Fitting a minibinder to an anti-anti-sigma factor

The binder covers a mostly helical surface on an anti-anti-sigma factor from Gammaproteobacteria, where leucines and valines lie among polar and charged side chains. It has 80 residues, forming three helices and a tail. All structures and binding outcomes here are computed, and none has been measured.

Target sequence: MIELHRNGQRLAIAGELTIYHAAEVHAALVPLYAETELDIDLSGVSEFDTSGVQVLLLAKREMAQAGHALRLSGHSQAVLDVFALLELGGLFGDPQLLPAGGAPA

Starting binder: MSEEERRELFRRAKEEFAKEVREFLKKLLETNDVGELEREAEKAAKKLEEIYKEYAKIDPKAAGALVAKFPPPYLFVLAQ

Predicted starting complex, target first:
């Protein structure tokens, strides 16, 4: 199950951003590359895999090539676990705070 | 095999998987050449398959769970 909720230049993704839904999410994101700024809220992502990573990374690349800004925020624990496993913080460039001794945001 | 040995082997398998996936993701950022990305995707998928096969001999359920996090060549098409 995957749900996408857009409000202006913000898009909330809720549910399983995985191989089973990646193509659907990609198709929904492509028209949004035209936005000069887009903020994707990942707080509702309950499951995440490298298919989701590829969808988000491609979106980052395409919007950057257009001179547009794509920002990821609200990384759920499922997203943080994959980002930590693959050391993605530098590749995506968005803040994902993992304070010493505390829970990730 | 002890539980400690099993955890260490799984940790190593995860690190090898993560390394290969990360190398492909760097290529996704570095080039728009469809042919190069297709070749890199296939190379990465073959290496991941090799790692999966080796670890699956030891712990097939954990190997399957690892592959679920790193789906192979199907999604390299989305890089197009």
């Amino acid at each position: 199950m995957i749900e996408l909720h857009r409000n202006g230049q913000r898009l909330a993704i809720a549910g399983e951003l995985t191989i089973y839904h990646a193509a659907e999410v990609h198709a929904a994101l492509v028209p949004l590359y035209a936005e000069t700024e887009l903020d994707i809220d990942l707080s509702g992502v309950s499951e995440f895999d490298t298919s989701g990573v590829q969808v988000l990374l491609l979106a980052k690349r395409e919007m950057a090539q257009a001179g547009h800004a794509l920002r990821l925020s609200g990384h759920s624990q499922a997203v943080l676990d994959v980002f930590a496993l693959l050391e993605l913080g530098g590749l995506f460039g968005d803040p994902q705070l993992l304070p010493a001794g505390g829970a990730p945001a | 095999m002890s539980e400690e040995e099993r955890r260490e082997l799984f940790r190593r398998a995860k690190e090898e998987f993560a390394k290969e996936v990360r190398e492909f993701l760097k290529k996704l950022l570095e080039t728009n050449d469809v042919g190069e990305l297709e070749r890199e995707a296939e190379k990465a998928a073959k290496k991941l398959e090799e790692i999966y096969k080796e670890y699956a001999k030891i712990d097939p359920k954990a190997a399957g769970a690892l592959v679920a996090k790193f789906p192979p060549p199907y999604l390299f098409v989305l890089a197009q």

Each trial mutates the running best, which at first is the starting binder.

The first trial makes Phe24Gln, Leu25Thr, Asn32Trp and Ala79Asp. In the first helix, Leu25 packs against target Val53 and Leu57, while Phe24 grazes target Gln54. Asn32, in the following loop, brushes target Arg61. Predicted binding drops sharply. The variant has no reliable docked position, so the cause is uncertain, though a small polar threonine probably covers that hydrophobic patch poorly.

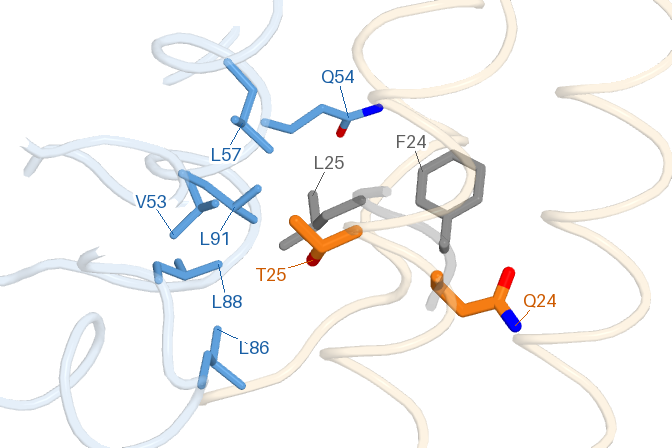
Leu25Thr and Phe24Gln near target Val53, Gln54 and Leu57, with old side chains gray, new ones orange and target residues blue. Only one of the repeated predictions is pictured each time, with dashes for its possible hydrogen bonds; the text counts only contacts that most of the models share.

Next come Thr31Ser and, in the tail, Leu75Pro, Leu78Lys and Ala79Ser. Thr31 hydrogen-bonds through its backbone to target Arg61, Leu75 rests on target Ile19, and the others have no steady partner. With these mutations, the binder is predicted to hold the target about as firmly, so the start stays. Serine keeps the backbone bond. Pro75 leaves Ile19, but new contacts elsewhere, including Phe76 against target His26, may compensate.

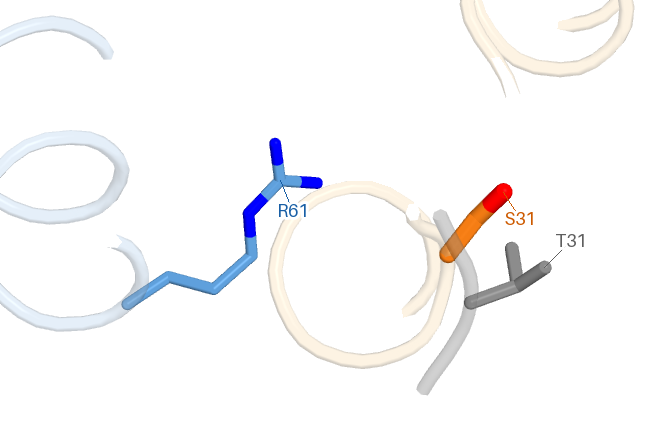
Thr31Ser beside target Arg61.

The third trial changes the first helix with Arg22Tyr, Leu25Lys, Leu28Val and Leu29Ile. Arg22 hydrogen-bonds to the backbone of target Leu86, and all three leucines touch target Leu57. This variant will presumably bind far more weakly than the running best. No trustworthy complex emerges. Lysine brings charge to a greasy patch, and β-branched valine and isoleucine suit helices less well than leucine, so either change could contribute.

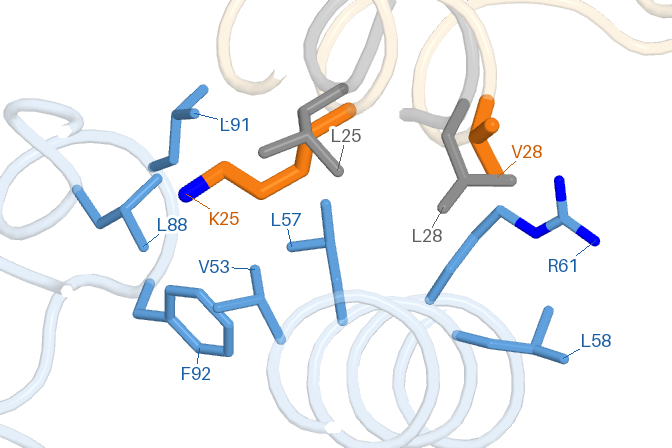
Leu25Lys and Leu28Val, overlaid on the earlier design's pose, near target Val53, Leu57 and Leu58.

The fourth trial combines Val21Thr, Asn32Arg and Tyr74Leu. Val21 packs on target Leu86, Asn32 only skims target Arg61, and Tyr74 in the tail has no lasting contact. Following these mutations, the target is expected to be bound far better, and the variant becomes the running best. Thr21 keeps Leu86 and adds target Thr50. Arg32 forms a salt bridge with target Glu62 and meets Gln65, despite the like charge of Arg61 nearby. Leu74 settles against target Ile19, Ser51 and Gln54, with a backbone hydrogen bond to Gln54. All three add contacts, so the credit cannot be divided.

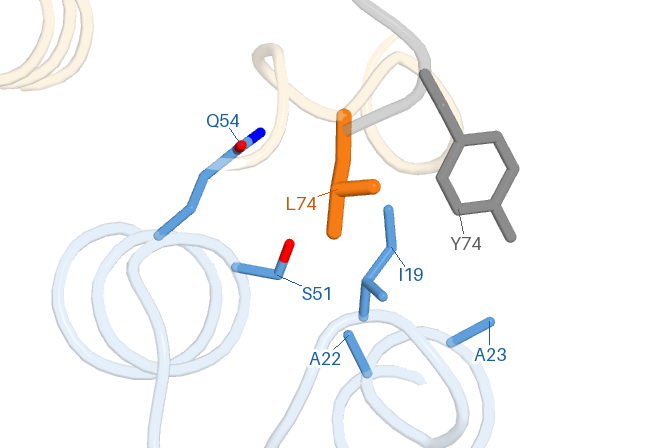
Tyr74Leu among target Ile19, Ser51 and Gln54.

Phe17Met, Arg22Leu and Ala65Lys follow. Only Arg22 has steady partners, hydrogen-bonding to the backbone of target Leu86 and Glu87. Modelled binding goes up, and all three mutations are carried forward. Leu22 trades those bonds for packing on target Leu91, while Met17 and Lys65 stay out of contact. The hydrophobic pairing may help, but so might changes within the binder itself.

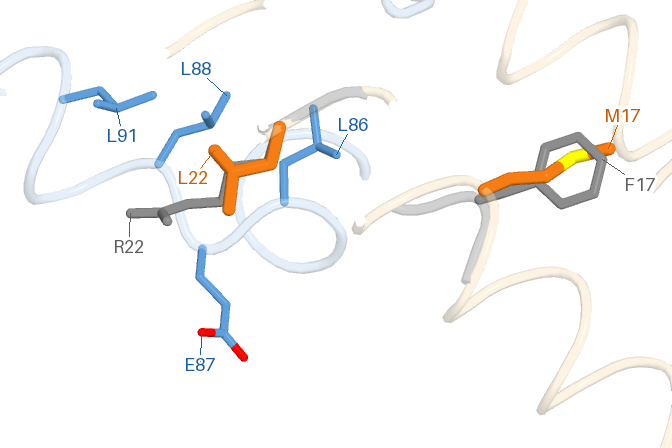
Arg22Leu and Phe17Met, with target Leu86, Glu87 and Leu91.

The sixth trial makes Thr31Asp, Ala68His, Phe70Asp and Leu74Gln. Thr31 has its backbone bond to target Arg61, and Ala68 grazes target Asp49. Phe70, just past the third helix, covers target Thr50 and Leu85, and Leu74 lies against target Ile19, Ser51 and Gln54. With this set, the binder is predicted to hold the target much less firmly. Asp31 loses the bond, Gln74 keeps only its backbone bond, and Asp70 sits near the negative target Asp49. Lost packing and charge repulsion probably add up.

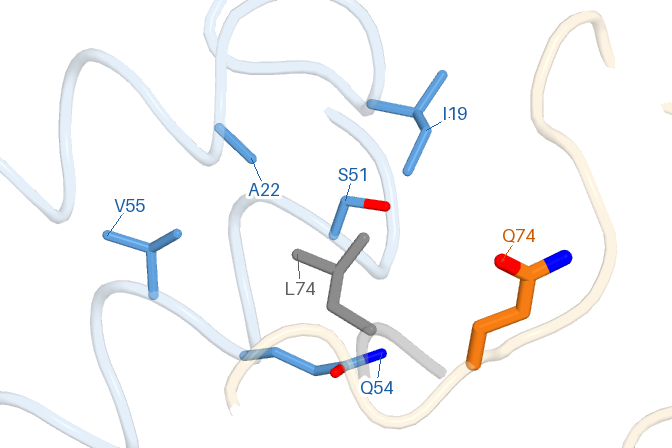
Leu74Gln near target Ile19, Ser51 and Gln54.

Leu22Tyr, Leu28Glu and Leu29Lys return to the first helix, where these leucines touch target Leu91, Leu58 and Leu57, respectively. The variant is expected to show weaker binding than the running best. Tyr22 reaches target Leu88 and Leu91, Glu28 hydrogen-bonds to target Gln54, and Lys29 shifts to Leu91. These contacts apparently fail to repay the packing that positions 28 and 29 give up.

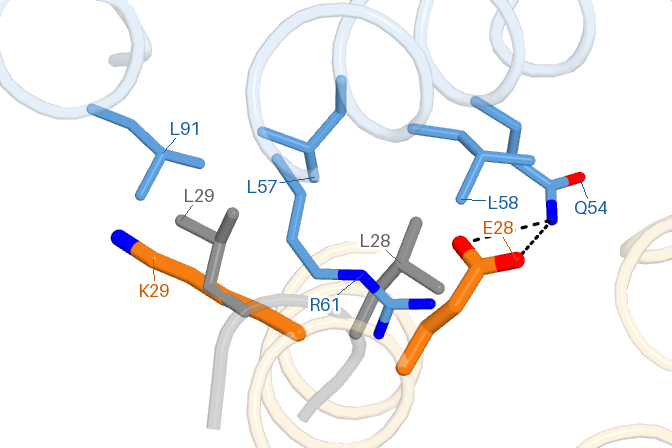
Leu29Lys and Leu28Glu near target Gln54, Leu57, Leu58 and Leu91.

The eighth trial brings Arg32Tyr, Phe70Gln and Pro71Asn. Arg32 pairs with target Glu62, Phe70 covers target Thr50 and Leu85, and Pro71 rests on target Ile19 and Asp49. Following the change, the target is bound worse in the prediction. Asn71 gains hydrogen bonds to target Asp49, Thr50 and Ser51, but Tyr32 cannot form the salt bridge and Gln70 keeps only Leu85. New hydrogen bonds may add little when they merely replace bonds to water.

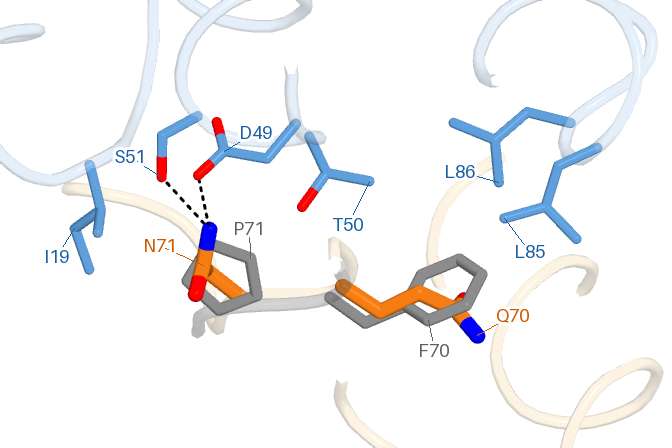
Pro71Asn and Phe70Gln near target Asp49, Thr50, Ser51 and Leu85.

Next are Lys14Ala, Leu22Arg, Glu23Lys and Val77His. Lys14 leans on target Leu85, Leu22 on target Leu91, and Val77 on target His26 and Leu58, while Glu23 is free. Computed binding rises, making this the running best. Ala14 nearly loses contact, the restored Arg22 packs on target Leu86, Lys23 stays free, and His77 keeps Leu58. Phe76 now also reaches target Val55 and Leu58, which may be the benefit. Since swaps in both directions at position 22 accompany gains, neither residue is clearly superior.

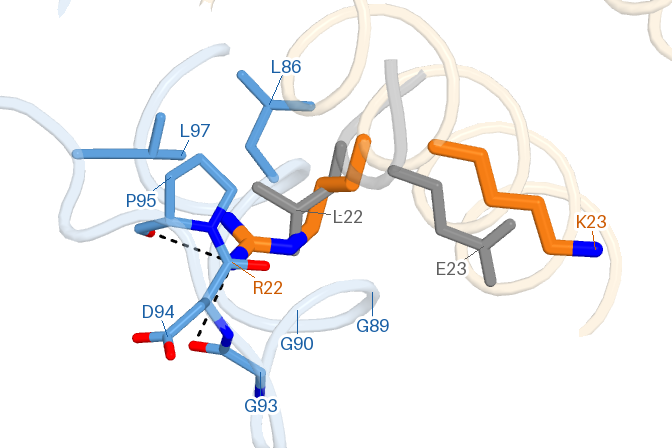
Leu22Arg and Glu23Lys near target Leu86, Gly89 and Gly90.

The tenth trial makes Ala68Met, Phe70Ala, Leu74Phe and Phe76Met. Ala68 brushes target Asp49, Phe70 covers target Thr50 and Leu85, and Leu74 meets target Ile19. Phe76 spans target Ala23, His26, Val55 and Leu58. With these substitutions, the modelled binder holds the target less firmly. Phe74 preserves the leucine's contacts, but Ala70 hardly reaches Thr50, and Met76 slides toward target Ala22 and Ser51. Losing the broad rings at 70 and 76 is a plausible cause.

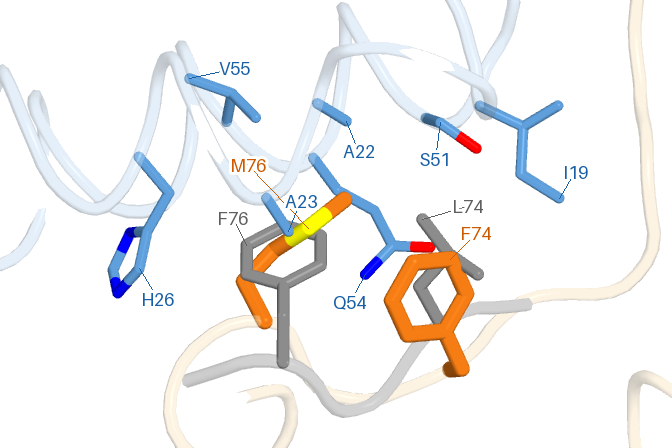
Phe76Met and Leu74Phe near target Ile19, Ala22, His26 and Val55.

Glu38Asn, Lys61Glu and Gly64Ser alter noncontacting positions in the second and third helices, and come with His77Asn, at a residue touching target Leu58. The variant will presumably bind on par with the running best, which stays. None of the new residues has a steady partner, suggesting that the histidine's contact is dispensable.

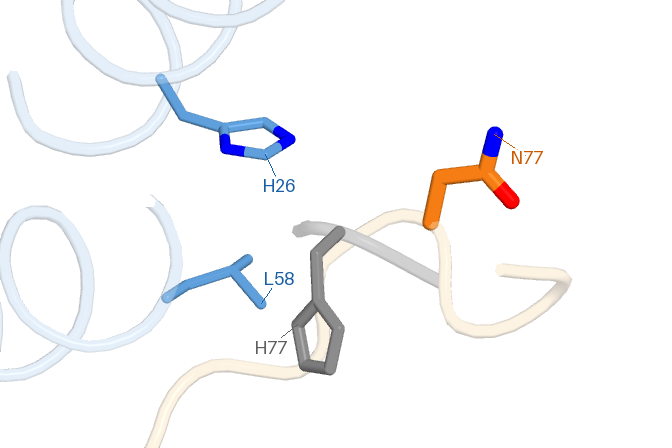
His77Asn near target His26 and Leu58.

The twelfth trial makes Glu40Ala and Ile51Thr in the second helix and Ala79Asn in the tail, all without stable target contacts. Following these mutations, the target is expected to be bound about as well, and the running best is unchanged. The replacements also stay clear of the target, which probably explains the tolerance.

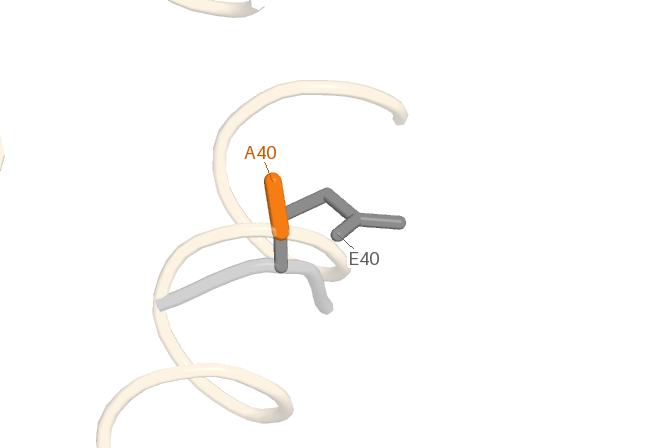
Glu40Ala, with no target residue close enough to draw.

Glu20Ala, Lys65Glu and Leu74Tyr come next. Of the old residues, only Leu74 engages the target, at Ile19 and Gln54. Predicted binding stays roughly put, and the mutations are not kept. Tyr74 loses Ile19 but retains the backbone bond to Gln54. Restoring the original tyrosine thus seems to cost little, hinting that the fourth trial's gain owes more to Thr21 or Arg32.

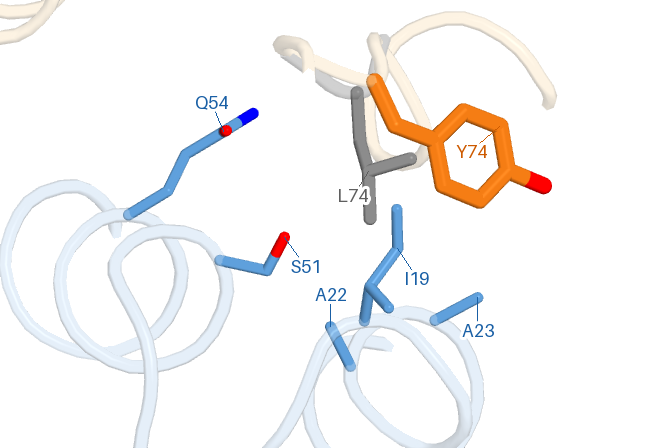
Leu74Tyr near target Ile19, Ser51 and Gln54.

The fourteenth trial changes the tail with Pro73Leu, Leu74Ile and His77Leu. Pro73 grazes target Gln54, Leu74 packs on target Ile19, and His77 on target Leu58. With these mutations, the binder is computed to hold the target less firmly. Leu73 makes no steady contact, Ile74 leaves Ile19 for Gln54, and Leu77 moves to target His26, which Phe76 no longer touches. Leu28 also loses packing. Removing the rigid proline might unsettle the tail, though that is not tested alone.

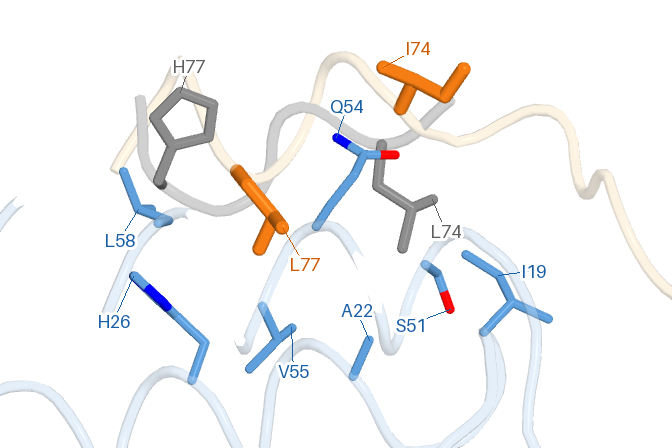
Leu74Ile and His77Leu near target Ile19, His26, Gln54 and Leu58.

Ala14Trp, Arg32Leu, Lys69Gln and Leu74Tyr follow. Ala14 skims target Leu85, Arg32 bonds with target Glu62 and Gln65, Lys69 shares a backbone hydrogen bond with target Thr50, and Leu74 meets target Ile19. The variant is expected to bind far more weakly than the running best. Trp14 gains packing on Leu85, but Leu32 forfeits both polar partners and Gln69 loses the backbone bond. Because Tyr74 is tolerated in the thirteenth trial, the losses at 32 and 69 are likelier causes.

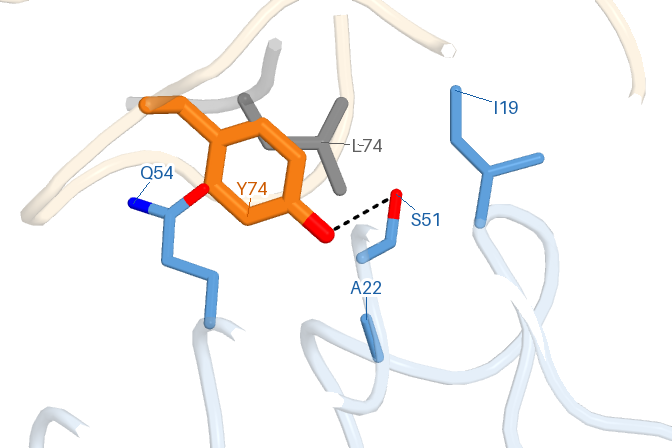
Leu74Tyr with target Ile19, Ala22, Ser51 and Gln54.

The sixteenth trial makes Arg22Tyr, Lys26Leu, Leu29Ile and Leu74Phe. Arg22 packs on target Leu86, Lys26 is free, Leu29 contacts target Leu57 and Arg61, and Leu74 touches target Ile19 and Gln54. Following these changes, the target is predicted to be bound worse. Tyr22 turns to target Leu91, which Leu26 just reaches, Ile29 loses Arg61, and Phe74 keeps the leucine's contacts. The differences at 22 and 29 may be responsible, but the contacts do not settle it.

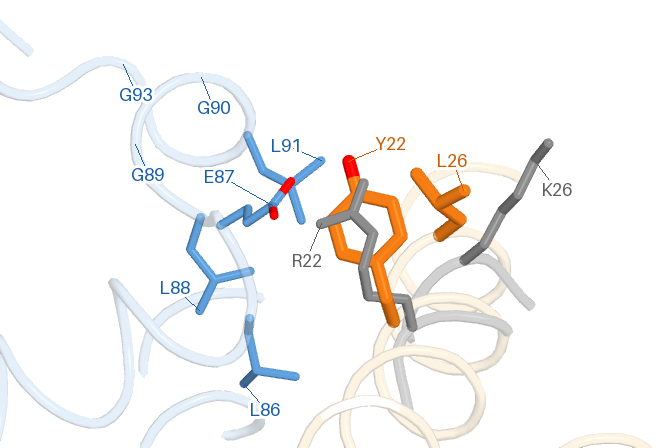
Arg22Tyr and Lys26Leu near target Leu86, Leu88 and Leu91.

The best design overall comes from the ninth trial and is predicted to bind far better than the start, with a confidently modelled interface. It carries Lys14Ala, Phe17Met, Val21Thr, Glu23Lys, Asn32Arg, Ala65Lys, Tyr74Leu and Val77His.

Final binder: MSEEERRELFRRAAEEMAKETRKFLKKLLETRDVGELEREAEKAAKKLEEIYKEYAKIDPKAAGKLVAKFPPPLLFHLAQ

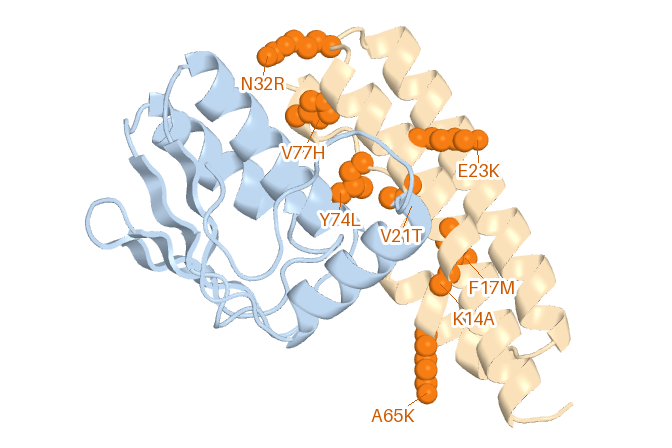
The whole final complex, with the target pale blue, the binder pale orange and side chains that differ from the start as orange spheres.

The predictions favor leucines at binder positions 25, 28 and 29 over target Leu57 and Leu58, with Ala18 and Thr21 against target Leu86. Position 22 accepts arginine or leucine. At 32 they favor arginine, long and positive enough to reach target Glu62 and Gln65. In the tail, they favor Phe70 over target Thr50 and Leu85, Pro71 beside target Ile19, and Phe76 against target His26, Val55 and Leu58. Backbone hydrogen bonds from Lys69 to target Thr50 and from position 74 to target Gln54 complete the interface, with leucine or tyrosine serving at 74.

Because the mutations come in groups, the cautions are inferences. The predictions disfavor charged or β-branched replacements for the three helix leucines, tyrosine at 22, and small or polar residues at 70, especially an acid near target Asp49. They leave more freedom at position 77 and at the noncontacting positions tried in the second and third helices.